# Side-chain changes at the interface of a minibinder and a Pseudonocardia DUF6879 protein

The starting design was a three-helix minibinder of 67 residues, modelled against a DUF6879 family protein from Pseudonocardia. All structures and binding effects described here were computed, and experiments might show something different.

Target sequence: MLDGKNMSALIRENYRRPGDRKDRVERLRWYNVPSQNADRDAFLTGSPIDWARKQAFLDDLADERARGLVSNRVRIFPAVELNEDELMSCHLGYPYVGRDQDIRVLHRGEHAIPDILDHDYWILRPVNDPVHVLRMHYADDGAFLGATDITDPAEQAPYLREWSLSWAIAEPFGPWWTRHGEWHRRVAA

Starting binder sequence: GEPTEEEDDEMVDELPEDFNSEEMVSALIDDVEKVLSRIKDQNSRAARVARLFLRKLRRKRRRLRAQ

This is the structural model for those sequences.
């Protein structure tokens, strides 16, 4: 099982040339990412967000897009009511990441969710090279534990099917978020 | 406003290159049919897109069967 460092290295190796693609399914209700604790606290208390640090990450995404790299994502919200971590991602993440990556939503109660798998994953599609499926493993508290690199086509197939179906039917984040104004809250500059 | 059927056609991406066998396409068709059967509002965007995706898959399967 790959730890975070080795997973990042594998992604970098397979997401580097024009036309390389990486696709992601996210389905957890809470992602326990300690480096995000300050942002989460600021979001919950209405305090200013550290946009300087976020801007560096967003600039990297713009650079990737300019180099012809493609990243798409389906965010699955598995419950009818969004919790604070899910709301934080909608306020502080997807509106900005969505400028350079294509993000779509499946929300329980609004959309049918395929539910073929029960993991987060990446599908790495390097141009003219084999596909990698990274099945991601999380602790009960949402901490990342590691990823399994699935290279056998028969084992990859359910992931490829769930991704393709989810992507086809998911709603673009922008229009989806716009029509859910009841969830919008002020984010301090 | 709800997207028109033509806009839905434009929103349904081309099939990934991964689906080049009748068996793989048939499995995905089964997945789409299962999802479509669970959508409460058959006039929803999700149902319309699922039916369009299903049409693309069935056309692909017909072509693969003719080979």
């Amino acid at each position: 099982m790959l730890d975070g460092k080795n997973m990042s290295a594998l992604i970098r190796e397979n997401y580097r040339r024009p036309g390389d693609r990486k696709d992601r399914v996210e389905r957890l209700r809470w992602y326990n990412v300690p480096s995000q604790n300050a942002d989460r606290d600021a979001f919950l208390t209405g305090s200013p967000i550290d946009w300087a640090r976020k801007q560096a990450f967003l600039d990297d995404l713009a650079d990737e897009r300019a180099r012809g790299l493609v990243s798409n994502r389906v965010r699955i919200f598995p419950a009818v009511e969004l919790n604070e971590d899910e709301l934080m991602s909608c306020h502080l993440g997807y509106p900005y990441v969505g400028r350079d990556q294509d993000i779509r939503v499946l929300h329980r109660g609004e959309h049918a969710i395929p539910d073929i798998l029960d993991h987060d994953y990446w599908i790495l599609r390097p141009v003219n090279d084999p596909v990698h499926v990274l099945r991601m493993h999380y602790a009960d508290d949402g901490a990342f534990l590691g990823a399994t690199d699935i290279t056998d086509p028969a084992e990859q197939a359910p992931y490829l099917r769930e991704w393709s179906l989810s992507w086809a039917i998911a709603e673009p984040f922008g229009p989806w978020w716009t029509r859910h104004g009841e969830w919008h809250r002020r984010v301090a500059a | 406003g709800e997207p028109t059927e033509e806009e839905d056609d434009e929103m349904v991406d081309e099939l990934p290159e991964d689906f080049n066998s009748e068996e793989m396409v048939s499995a995905l068709i089964d997945d789409v049919e299962k999802v479509l059967s669970r959508i409460k509002d058959q006039n929803s965007r999700a149902a319309r897109v699922a039916r369009l995706f299903l049409r693309k898959l069935r056309r692909k399967r017909r072509r693969l069967r003719a080979q």

The binder lay along a target helix, with Phe19, Val32, Val49 and Phe53 covering a largely nonpolar surface that included target Leu160, Ser164, Leu165, Ala168 and Ile169. Binder Ala27 and Leu28 rested against target Arg161. Around this patch, binder Asp13, Asp18 and Asp31 formed salt bridges with target Arg104, Arg125 and Arg161, respectively. Each step mutated the running best, initially this design.

(1) Phe19Glu, in the loop after the first helix, was predicted to diminish binding. The ring had covered target Leu160, Arg161 and Ser164, whereas glutamate offered only a hydrogen bond to Ser164. That bond probably could not repay the loss of nonpolar packing, and phenylalanine was retained.

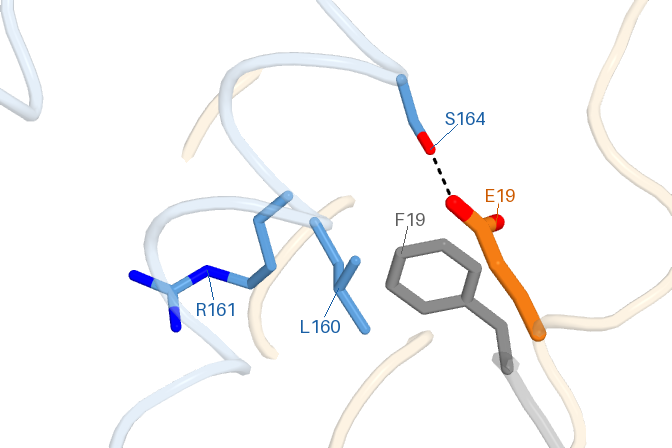
Phe19Glu beside target Leu160, Arg161 and Ser164, with the old side chain in gray, the new one in orange and target residues in blue. These views use one predicted model apiece and draw its polar contacts as dashes; the text follows the consensus of the predictions, so the two can differ.

(2) Glu2Val, near the amino terminus, left predicted binding essentially unchanged. Neither side chain made a lasting contact with the target, which may explain why the charge mattered so little. The mutation was not kept.

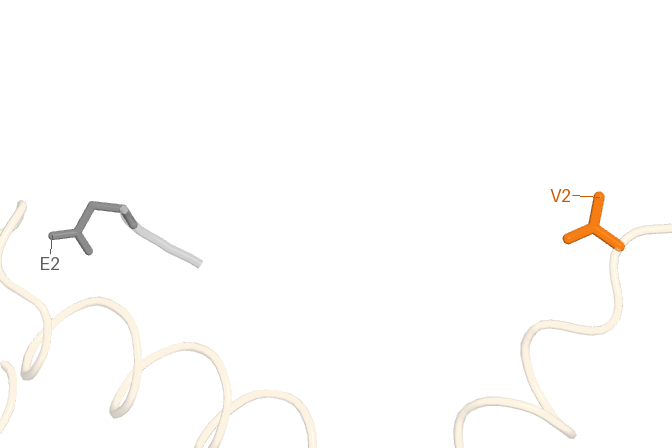
Glu2Val, with the old binder laid onto the new pose and no target residue near enough to draw.

(3) Together, Ala50Lys and Phe53Glu in the third helix were predicted to diminish binding sharply. Ala50 had grazed target Ile169, and Phe53 had lain against Ser164, Leu165 and Ala168. The variant could not be placed reliably. Charged groups probably suited this nonpolar surface poorly, although neither mutation could be blamed individually.

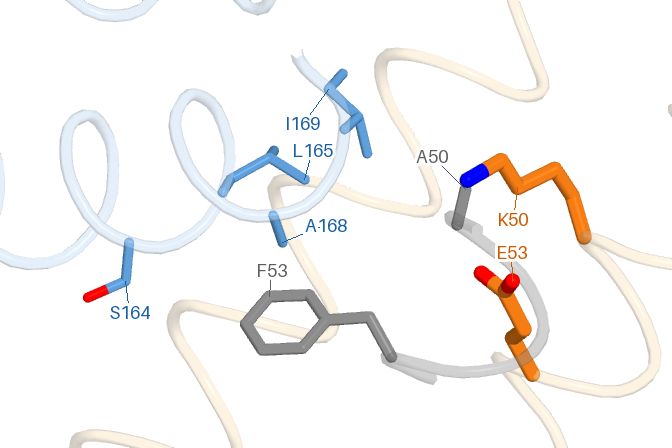
Phe53Glu and Ala50Lys, laid onto the earlier design's pose, with target Ser164, Leu165, Ala168 and Ile169.

(4) Pairing Asp13Trp in the first helix with Asp31Phe in the second greatly diminished predicted binding. Asp13 had engaged target Arg104 and Trp167, while Asp31 had met Arg161 and Ile116. No dependable pose emerged, but bulky, neutral rings could not have preserved either salt bridge.

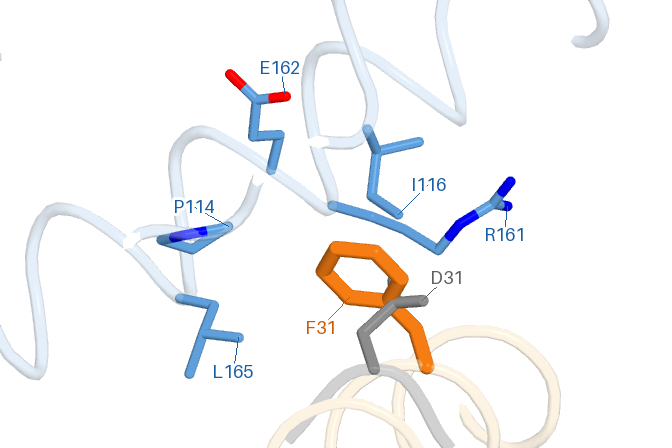
Asp31Phe among target Pro114, Ile116, Arg161, Glu162 and Leu165.

(5) Ala27Val, in the second helix, was predicted to diminish binding. Both residues touched target Arg161, so the contacts did not explain the loss. Valine's branched side chain may have fitted less comfortably, or favored the helix less than alanine did.

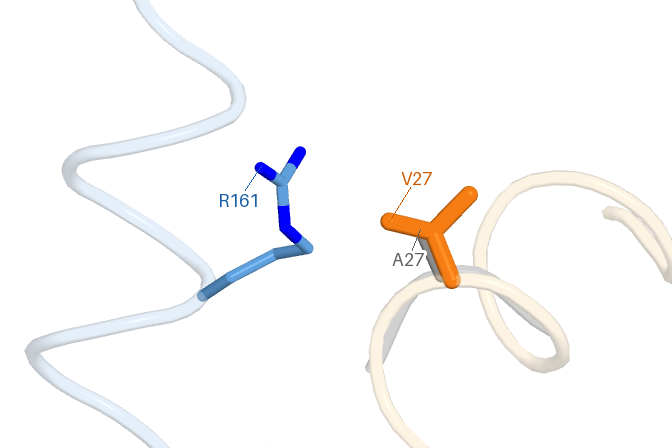
Ala27Val next to target Arg161.

(6) With Asp31Ile in the second helix and Val49Leu in the third, modelled binding diminished steeply. Isoleucine removed the charge that had paired with target Arg161, and leucine enlarged a side chain that had rested on Ile169. The new pose was uncertain and the two effects could not be separated. The starting design remained the running best.

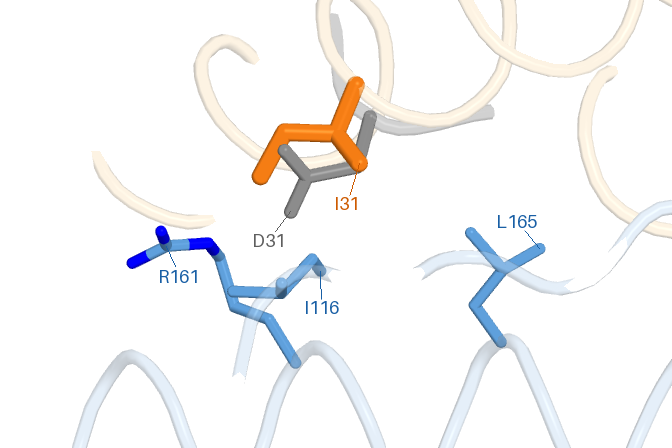
Asp31Ile, laid onto the earlier design's pose, near target Ile116, Arg161 and Leu165.

(7) Leu28Met, in the second helix, was predicted to boost binding. Leucine had contacted only target Arg161, but methionine also reached Ser164 and Leu165, probably because its longer, unbranched chain could follow the helix surface. Binder Met24 gained packing against target Leu160 and Arg161, while binder Phe19 lost Leu160 and binder Arg38 lost a hydrogen bond to the backbone of target Pro114. This variant became the running best.

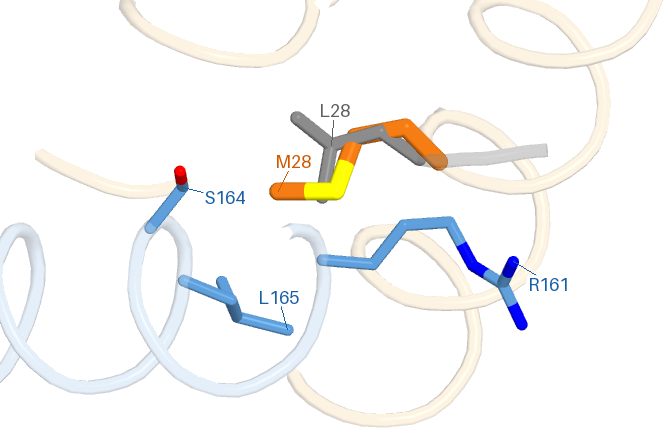
Leu28Met with target Arg161, Ser164 and Leu165.

(8) Met28Phe and Asp31Glu, both in the second helix, were together predicted to diminish binding greatly. Glutamate kept the salt bridge to target Arg161 but left Ile116, and phenylalanine missed Leu165. Packing by binder Phe19 and Met24 also shifted, suggesting that the rigid ring may have disturbed its neighbors.

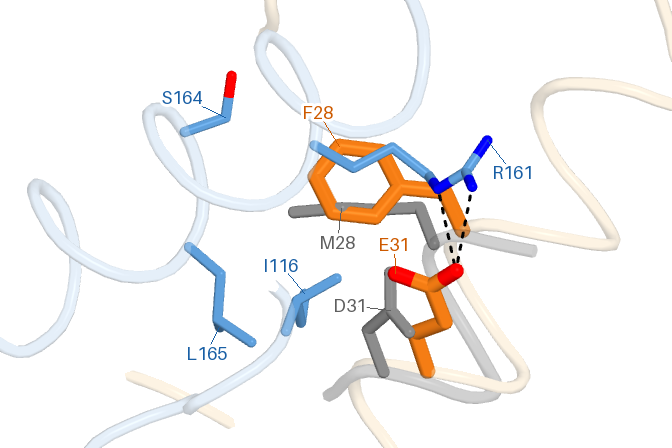
Met28Phe and Asp31Glu facing target Ile116, Arg161, Ser164 and Leu165.

(9) Combining Met28Phe with Arg38Lys, farther along the same helix, diminished predicted binding. The ring again failed to reach target Leu165. Arg38 had only brushed the target loop from Ala112 to Asp115, and lysine made no stable contact. The recurring loss of Leu165 was a plausible cause, though Met28Phe was not tested alone.

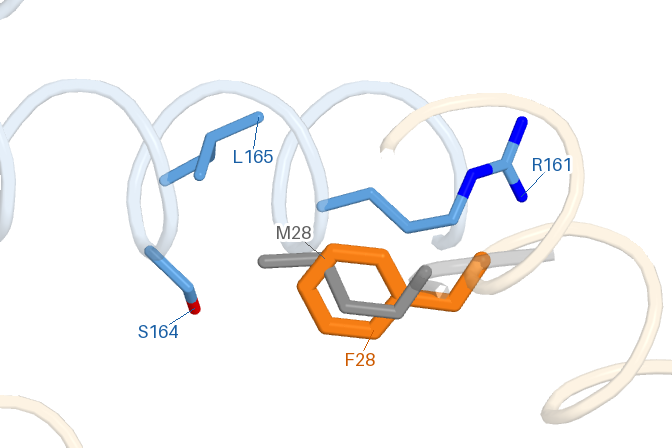
Met28Phe alongside target Arg161, Ser164 and Leu165.

(10) The second-helix pair Ala27Leu and Asp31Glu was predicted to diminish binding severely. Leucine still touched target Arg161, but glutamate lost the salt bridge to it and kept only Ile116. Binder Met24 also lost contact with Arg161, so the two larger side chains may have crowded that arginine.

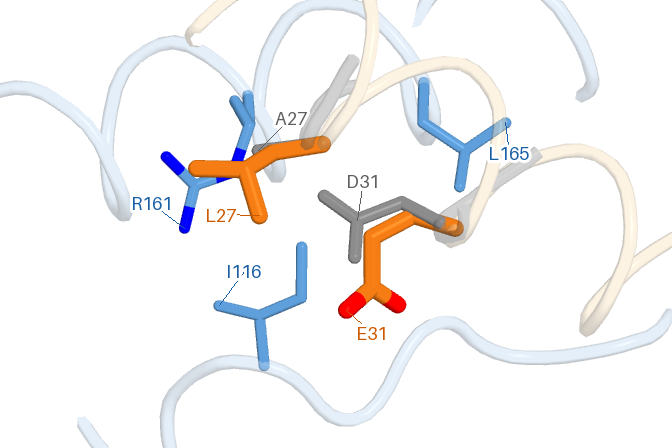
Asp31Glu and Ala27Leu with target Ile116, Arg161 and Leu165.

(11) On its own, Asp31Glu diminished modelled binding. Packing against target Ile116 survived, but the Arg161 salt bridge did not, suggesting that an extra methylene misplaced the charge in this design. The loss was smaller than in step 10, which implied that Ala27Leu had added a cost there.

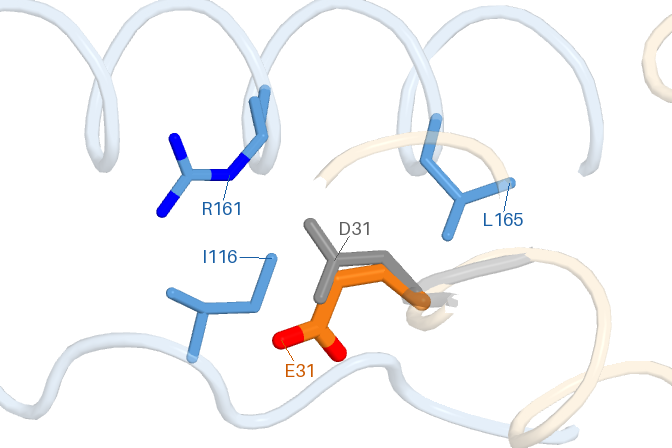
Asp31Glu near target Ile116, Arg161 and Leu165.

(12) When Met11Glu in the first helix accompanied Asp31Glu, binding was predicted to diminish greatly. Glu31 again retained target Ile116 without bridging to Arg161. Neither residue at binder position 11 held a steady target contact, so the contacts left the deeper loss unexplained.

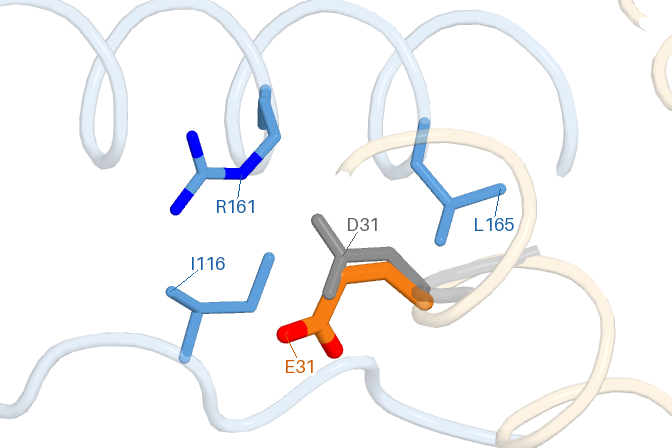
Asp31Glu and the neighboring target residues Ile116, Arg161 and Leu165.

(13) Met28Glu in the second helix and Phe53Tyr in the third sharply diminished predicted binding. Both original side chains had covered target Ser164 and Leu165, and the variant had no trustworthy pose. Burying a carboxylate and a hydroxyl there would probably be costly, although their shares of the loss were unknown.

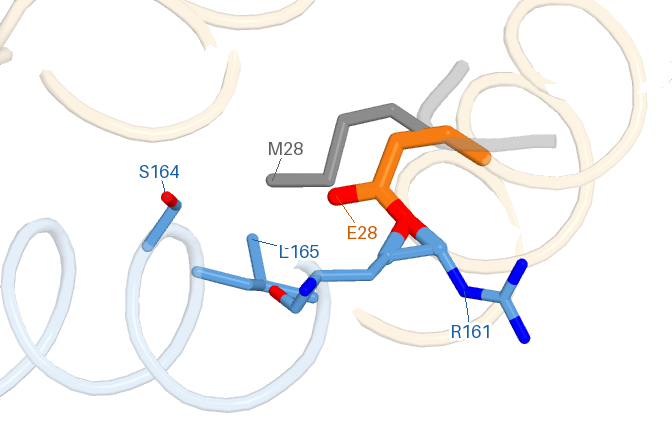
Met28Glu beside target Arg161, Ser164 and Leu165.

(14) Met11Glu alone had no appreciable effect on predicted binding. Neither methionine nor glutamate engaged the target steadily, and the mutation's apparent cost in step 12 seemed to depend on Asp31Glu. The Leu28Met design remained the running best.

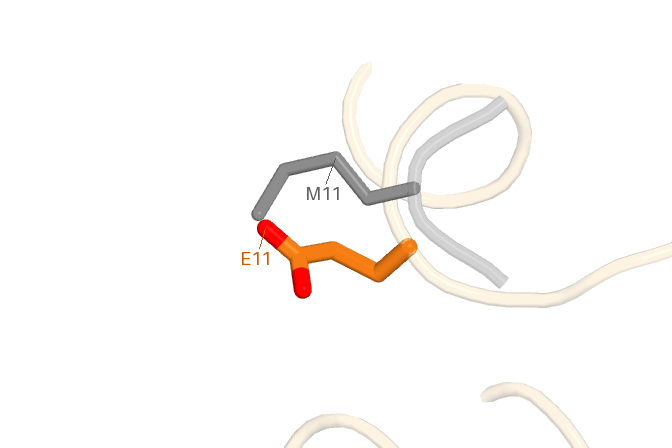
Met11Glu, with no target residue close enough to be shown.

(15) Pro16Leu in the first helix, together with Met24Asn in the second, was predicted to boost binding greatly. Locally, contact decreased: Pro16 had grazed target Ser164, whereas leucine had no steady partner, and Met24 had covered target Ala157, Leu160 and Arg161, whereas asparagine merely skimmed Ala157. Binder Phe53 also lost target Leu165. However, binder Pro3 now met target Pro172, and binder Met11 settled against Trp167 and Ala168. Removing proline's backbone constraint may have repositioned the first helix, but neither mutation was isolated. Both were carried into the new running best.

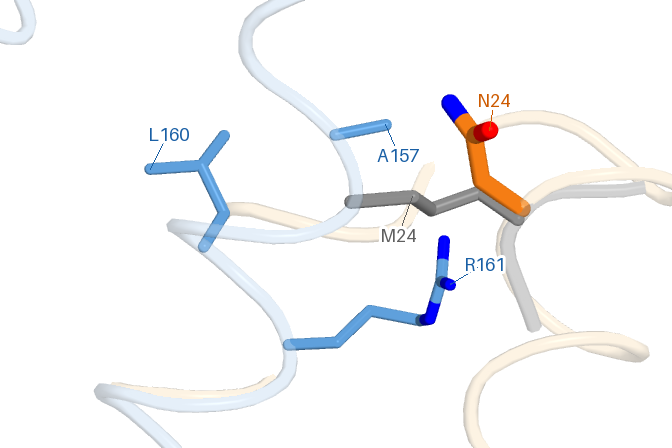
Met24Asn with target Ala157, Leu160 and Arg161.

(16) Asn24Asp in the second helix and Ile39Met in the following loop left modelled binding about level. Position 24 still only skimmed target Ala157, while methionine exchanged a glancing contact with Ala112 for packing against Ile169. Binder Val35 and Arg38 gained contacts as binder Asp18 and Met28 lost some, so the changes may have cancelled. Neither mutation was kept.

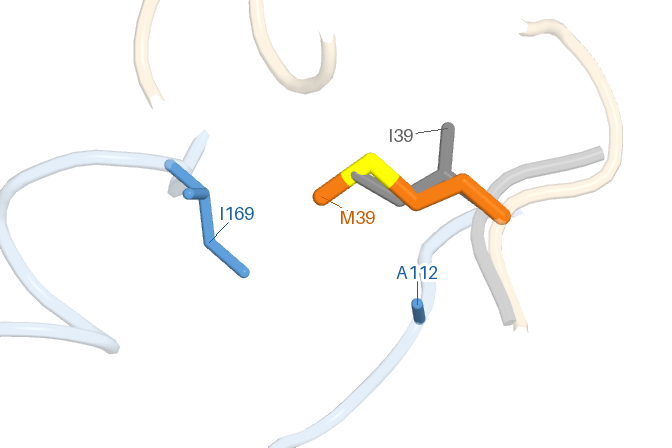
Ile39Met near target Ala112 and Ile169.

(17) Met28Leu with Asp31Lys, in the second helix, was predicted to diminish binding steeply. Leucine gave up target Ser164 and Leu165, reversing the contacts gained in step 7. Lysine stayed against target Ile116 but, being positive, could not pair with Arg161. Both mutations plausibly contributed.

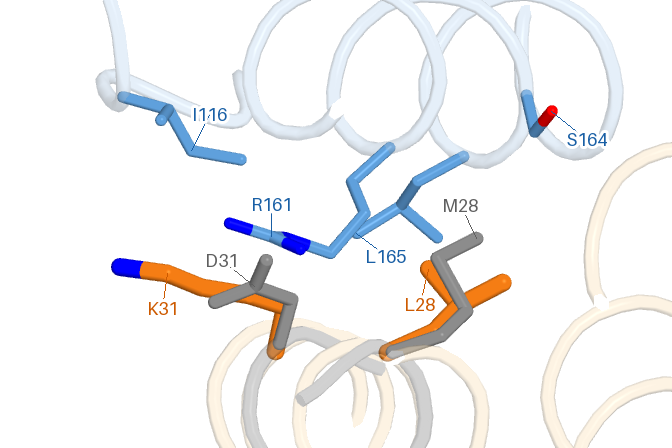
Asp31Lys and Met28Leu among target Ile116, Arg161, Ser164 and Leu165.

(18) Asp31Glu, now made in the design carrying Leu16 and Asn24, left predicted binding much the same. Glutamate kept target Ile116, lost the Arg161 salt bridge and approached the like charge of target Asp115. Meanwhile, binder Asn24 gained a hydrogen bond to Arg161 and binder Arg38 a salt bridge to Asp115, perhaps supplying compensation that was absent in step 11. Aspartate was retained.

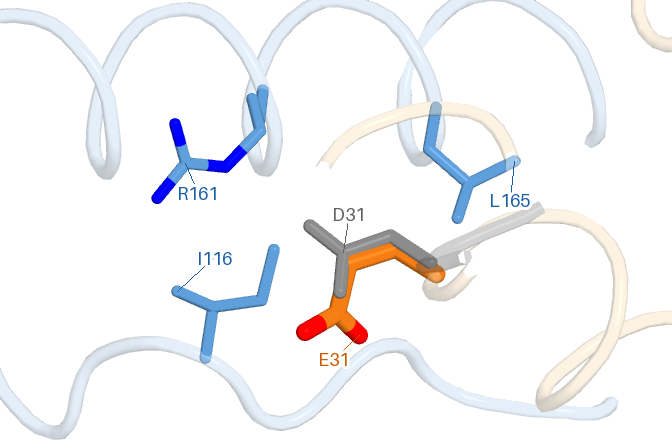
Asp31Glu shown with target Ile116, Arg161 and Leu165.

The best design overall came from step 15. It carried Pro16Leu, Met24Asn and Leu28Met, and was predicted to bind far better than the start, through a confidently modelled interface.

Final binder sequence: GEPTEEEDDEMVDELLEDFNSEENVSAMIDDVEKVLSRIKDQNSRAARVARLFLRKLRRKRRRLRAQ

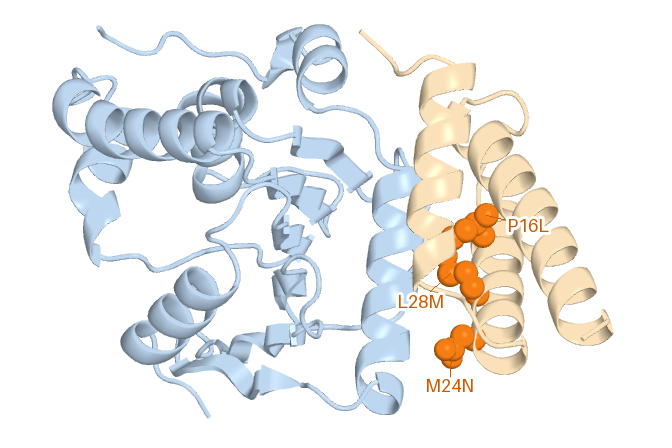
The final complex, with the target in pale blue, the binder in pale orange and side chains that differ from the start as orange spheres.

The predictions favored a binder that covered the target helix from Leu160 to Ile169 with nonpolar side chains. Binder Phe19, Met28 and Phe53 formed the center of this surface, supported by Met11, Leu15, Val32, Val35, Ala46 and Val49. Flexible methionine was preferred at position 28 and small alanine at 27. Leu16 and Asn24 were favored as a pair, despite making little direct contact themselves.

At the rim, the favored design matched target Arg125 and Arg161 with binder Asp18 and Asp31, while binder Lys40 and Arg45 hydrogen-bonded to the target backbone. Aspartate was the safest choice at 31, since glutamate was tolerated only in the design carrying Leu16 and Asn24. The predictions argued against a negative charge at 19 and added bulk at 27. On the weaker evidence of paired mutations, they also disfavored acidic residues at 28 or 53, an aromatic ring at 28, and nonpolar or positive residues at 31.